# Mutations in a minibinder against a Telluribacter DUF3471 protein

The target was a DUF3471 domain-containing protein from Telluribacter, possibly one domain of it.

Target sequence: MKTSTLILSLLVSCSAPALVTAGTLPATTITATQSVADLQDYVGTYKIADLPFDKIVVTTQNGKLHYVAGEYEGDFTEVSGKADTYSANNGEATVTFVRNTEGKVAKLRLQIPDGIFEATKDVAATASLSDYVGKYKMEGLDFELLTLTLKDGQIHFHSDTVQGVFTPVAGKADTFDAEGQAMVKFERNDQGKVSKIVVDTQGKTFYGTPIAQ

Starting 70-residue binder: MALDPEEIARMSRPEFRRALFRMMKEYARLVEPYRPSMTPEEREAYRANYRQIYRDGRELYRLLKEERQQ

Here is the predicted structure of the unmutated complex.
Amino acid sequence: MKTSTLILSLLVSCSAPALVTAGTLPATTITATQSVADLQDYVGTYKIADLPFDKIVVTTQNGKLHYVAGEYEGDFTEVSGKADTYSANNGEATVTFVRNTEGKVAKLRLQIPDGIFEATKDVAATASLSDYVGKYKMEGLDFELLTLTLKDGQIHFHSDTVQGVFTPVAGKADTFDAEGQAMVKFERNDQGKVSKIVVDTQGKTFYGTPIAQ
Amino acid sequence: MALDPEEIARMSRPEFRRALFRMMKEYARLVEPYRPSMTPEEREAYRANYRQIYRDGRELYRLLKEERQQ
């Protein structure tokens, strides 16, 4: 009868000043806070099979990379010393973004306890923030013109009376929170172009349409 | 969906993983009509249950395989 032993390895790093040798690399690992623009490389919808969800939606949120995969949601954490590699779900998942020969992210590799899975970036389903940029004629609000711009990887809105940023709502395509004051949704026509903005605020719904640029 | 322990014990790990993931999909599908009316607390409880199905399923499979091989 063989006894199975579960070995839990816990590595505790300890700094030791006596370890200075000629072959020692710098011990400092720089955890870079990437700008939102740098993180934009990973943003998109990734199609995946053989999991309890069929896509992973990656966005930026509060200067961090954010995921939604079915009912799993959270911020990615960088993995020190590994490019394009992030931790998710309290360390239960590791995500490595895979770039094509042009240097653009085209896939991600998901490692969980049950195995390794690959998701392919769905270019047709991936929303570009530039899709929302422009001017909108609003109905029923105390301003008639809403202007959306893209700055530092964020949608900025402004009008005669209000201004702020749109924050993506995790798990909901074309959907944003406006400074905690409104929920904003975009509708698209058959060609995939934004055709309507819908603003839900204070229990009321208001509409706007793009103005030709 | 309920799987009988004897069926689970006979499954390979990939077979069980697929069955577990199907149960998680079905749970999400059954809850979907009610999601718009959930409070934030109800949504978090639902998400916690969803995540727990995965963890409980993996532990059950591990235990049943160890029991079968004694």

The target site comprised loop residues D50–D54, G70, E71, P113 and D114, and strand residues Y72, E73, E92, I116 and F117, mixing acidic and nonpolar side chains. The binder faced it with helices 2 and 3. All structures and binding effects described here were predicted, and none was measured.

Each trial mutated the current lead, initially the starting design, and was compared with it. Mutated positions always refer to the binder.

## Trial 1

Changing R to K at positions 17 (helix 2) and 58 (helix 3) underperformed in silico. R17 had touched target F117 and hydrogen-bonded to the D114 backbone, while R58 formed a salt bridge with D114. Lysine preserved the charge but offered fewer hydrogen-bond donors, and the variant could not be placed reliably.

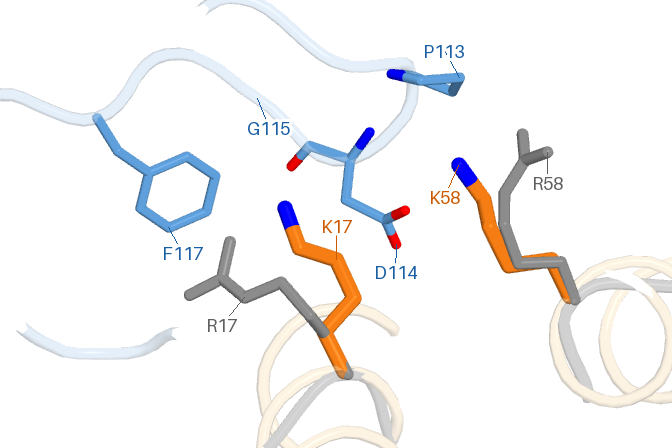
R to K at 17 and 58, overlaid on the earlier pose near target P113, D114 and F117, with old side chains gray, new ones orange and target residues blue. The close-ups each come from a single predicted structure, whose polar contacts are dashed; only those that persist from model to model count as bonds in the text.

## Trial 2

R to D at position 17, with Y to F at position 54 (helix 3), underperformed by far in silico. No dependable pose emerged. Aspartate may have been repelled by target D114, and phenylalanine lacked the hydroxyl that had bonded to it, but the effects were not separable.

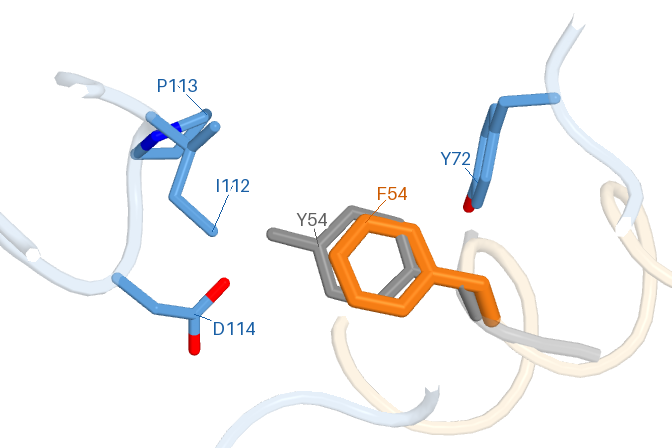
Y to F at 54, overlaid on the earlier pose near target Y72, P113 and D114.

## Trial 3

R to A at position 17, with Y to W at position 46 (helix 3), roughly matched the current lead in silico and was not kept. In a shifted pose, A17 touched only target D114, and W46 rested on target E71 without tyrosine's hydrogen bond. The contacts did not explain why these losses were tolerated.

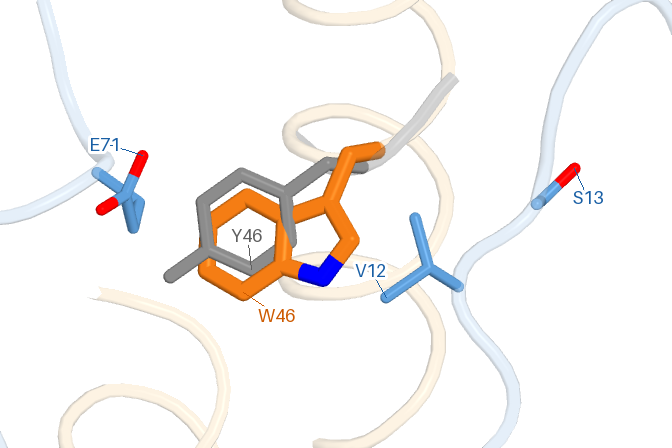
Y to W at 46 near target E71, with the old binder overlaid on the new pose.

## Trial 4

F to I at position 21 and R to K at position 35, both in helix 2, outperformed the current lead in silico and were kept. The smaller I21 retained target L51 and P52 and added D50, while residue 35 still only grazed E71. The binder shifted, possibly into a closer fit: its R17 exchanged the target's D114 backbone for that of D50, and its R51 bonded to the E71 backbone.

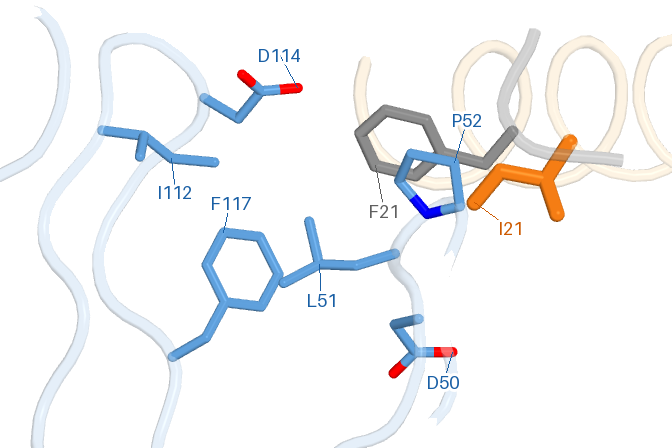
F to I at 21, beside target D50, L51 and P52.

## Trial 5

P to R at position 14 (helix 2) made little difference in silico and was dropped. Neither residue touched the target consistently, although the pose moved and binder R18 gained a salt bridge with target D50.

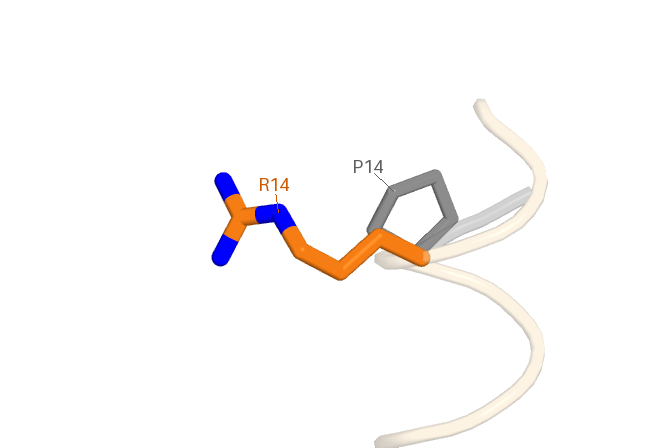
P to R at 14, with the old binder overlaid on the new pose and no target residue close enough to draw.

## Trial 6

R to A at position 17, alone, underperformed sharply in silico, leaving the pose uncertain. Alanine was too short to replace arginine's contacts with target F117 and the D50 backbone. Its tolerance in trial 3 suggested that the cost depended on the surrounding residues and pose.

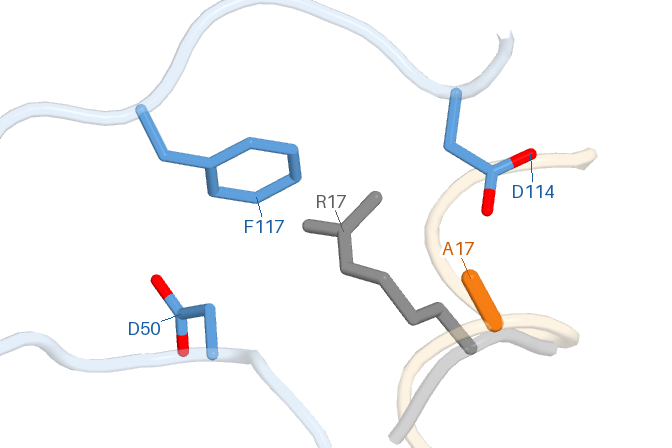
R to A at 17, near target D50, D114 and F117.

## Trial 7

With Y to F at position 54 alone, the variant outperformed the current lead in silico and replaced it. The ring gave up its hydrogen bond to target D114 and lay against L51 and P52, while binder R17 formed a salt bridge with D114. A nonpolar ring apparently suited this patch, which cast suspicion on D17 in trial 2, although the background had differed.

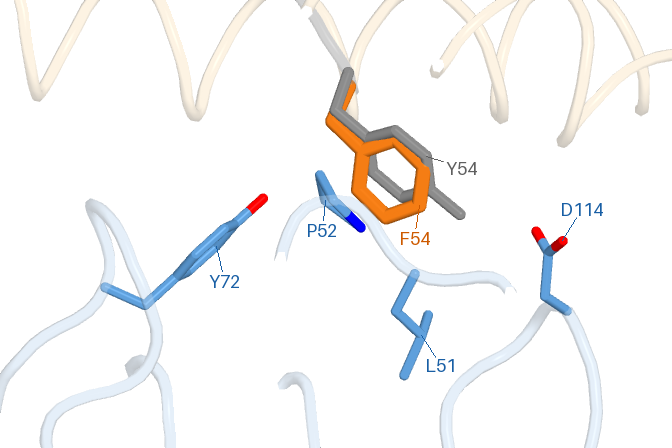
Y to F at 54, among target L51, P52, Y72 and D114.

## Trial 8

Y to H at position 50 and R to Q at position 51, both in helix 3, underperformed in silico. H50 still touched target E71, and Q51 kept the bond to its backbone and the contact with Y72. However, the pose shifted, and binder R17 and R47 lost salt bridges with D114 and E71, respectively. Less positive charge may have suited this acidic surface poorly.

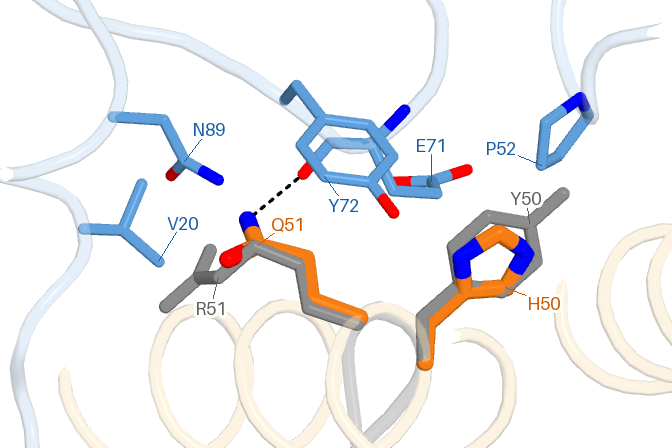
Y to H at 50 and R to Q at 51 near target P52, E71 and Y72, with the old binder overlaid on the new pose.

## Trial 9

I to S at position 21, with Y to F at position 50, outperformed the current lead in silico and was carried forward. The small S21 stayed against target L51 and P52, while F50 reached P52 and Y72 as well as E71. As the binder shifted, its K25 paired with target D54, and its R17 and R47 lost salt bridges. Improved nonpolar packing may have compensated, but neither mutation was tested alone.

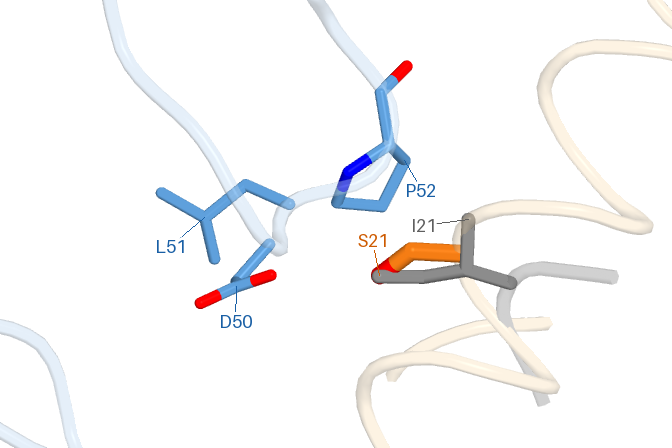
I to S at 21, beside target D50, L51 and P52.

## Trial 10

A large underperformance in silico followed M to K at position 24 (helix 2) with F to W at position 54. Both original residues had pressed against target P52, and the variant had no reliable pose. A charge on this nonpolar patch, an oversized ring, or both could have been responsible.

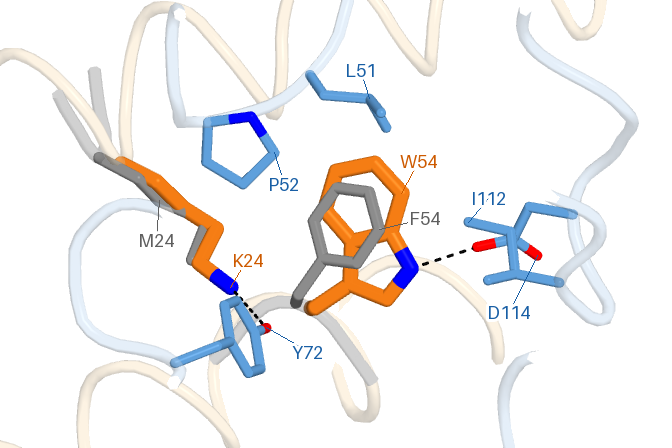
M to K at 24 and F to W at 54, near target L51, P52 and Y72.

## Trial 11

P to R at position 14 and R to L at position 17 together outperformed the current lead in silico and were adopted. R14 now formed a salt bridge with target D50, bonded to the I116 backbone and lay against F117. L17 kept the F117 contact but lost the D50 backbone bond, and binder R13 and R18 paired with D114 and D50, respectively. Since R14 alone had been neutral in trial 5, leucine or the intervening mutations may have let it engage.

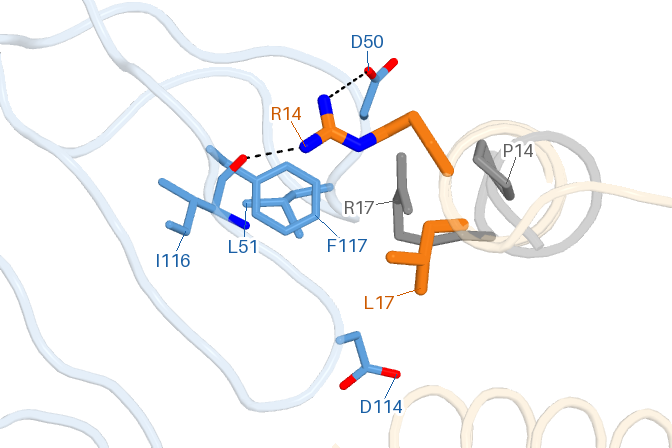
P to R at 14 and R to L at 17, near target D50, I116 and F117.

## Trial 12

R to H at position 51 performed about level with the current lead in silico and was not retained. Despite a shifted pose, histidine preserved the bond to the target E71 backbone and the contact with Y72, suggesting that arginine's charge was dispensable here.

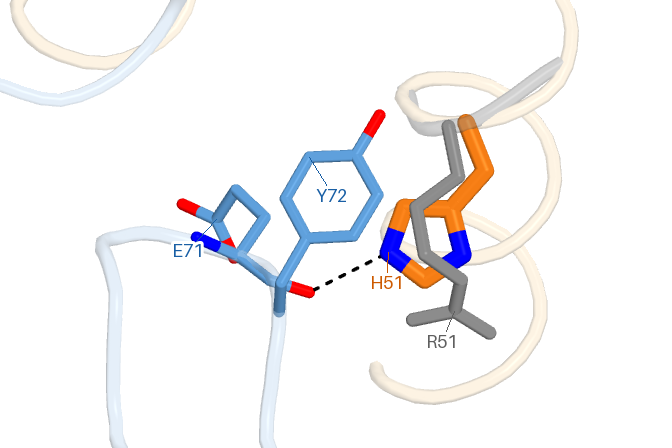
R to H at 51, beside target E71 and Y72.

## Trial 13

F to K at position 54 underperformed heavily in silico. Lysine left target L51 and P52 for a salt bridge with D114, while binder R13 lost its own bridge to that residue in the shifted pose. The new ion pair apparently could not replace the ring's packing.

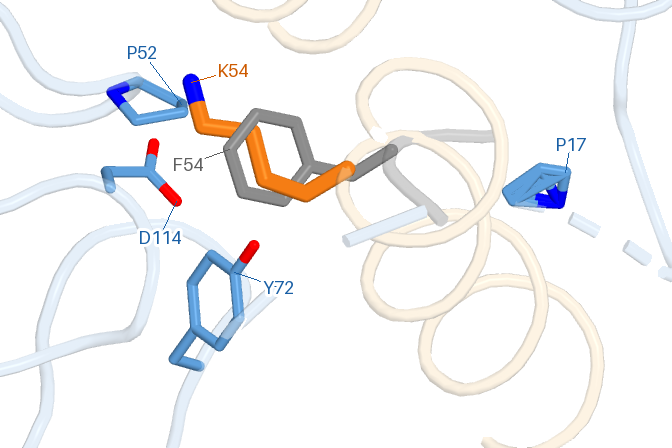
F to K at 54 near target P52, Y72 and D114, with the old binder overlaid on the new pose.

## Trial 14

The variant with R to P at position 14 and R to N at position 55 (helix 3) underperformed in silico. Proline lost the contacts with target D50, I116 and F117, and binder R18 lost its bridge to D50. Residue 55 was peripheral before and after, making position 14 the likelier cause.

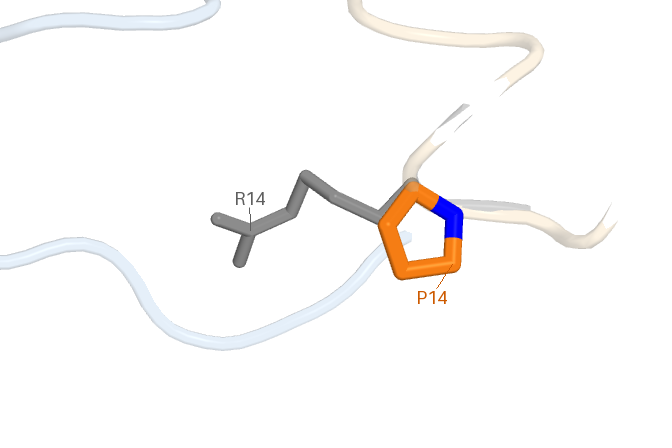
R to P at 14, with the old binder overlaid on the new pose and no target residue close enough to draw.

## Trial 15

R to V at position 14, with R to G at position 18 (helix 2), underperformed in silico. V14 made no stable contact and G18 scarcely reached target D50, so both salt bridges to it disappeared. Glycine may also have destabilized the helix.

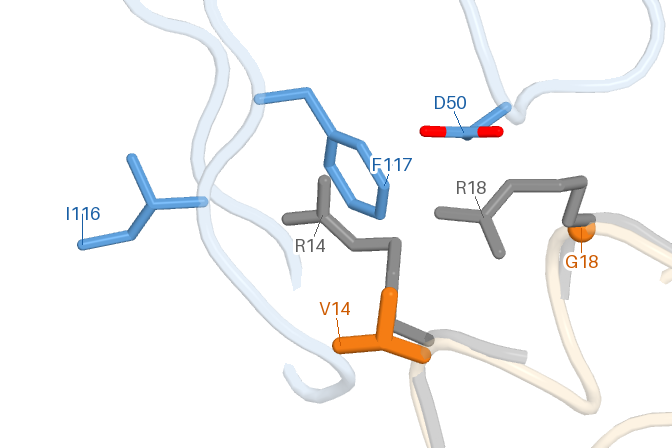
R to V at 14 and R to G at 18, near target D50, I116 and F117.

## Trial 16

R to K at position 13 (helix 2) left performance essentially unchanged in silico and was not kept. Lysine still touched target D114 but formed no salt bridge, suggesting that this pairing contributed little.

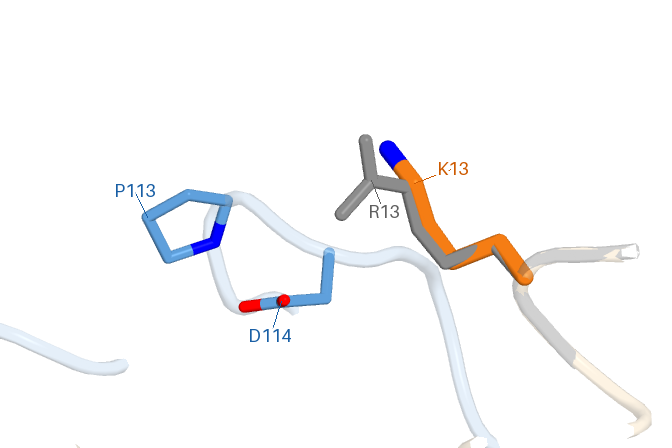
R to K at 13, near target P113 and D114.

## What the predictions favored

The best design came from trial 11 and far outperformed the start in silico, with a confidently modelled interface. It carried R14, L17, S21, K35, F50 and F54.

Final sequence: MALDPEEIARMSRREFLRALSRMMKEYARLVEPYKPSMTPEEREAYRANFRQIFRDGRELYRLLKEERQQ

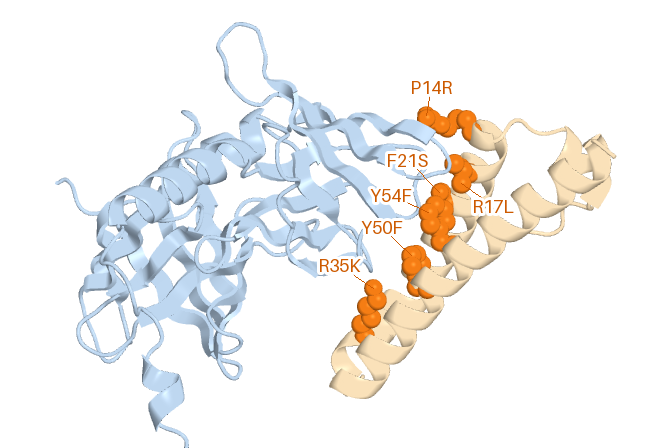
The final complex, with the target pale blue, the binder pale orange and side chains differing from the start as orange spheres.

The predictions favored nonpolar cover for target L51 and P52, with binder F54 on both and M24 and F50 on P52. F54 was the only improvement isolated by a single mutation. Nearby, the small S21 bonded to the target's D50 and L51 backbone, and L17 covered F117.

Long, basic binder side chains met the surrounding acids: R14 and R18 at target D50, K25 at D54, K35, R43 and R47 at E71, and R13 and R58 at D114. Position 51 accepted arginine or histidine, each bonding to the E71 backbone.

The predictions disfavored lysine at 54, alanine at 17 while arginine there anchored the pose, and paired mutations that removed R14 or put an acid at 17. Above all, they argued against trading the nonpolar packing at target P52 for a salt bridge.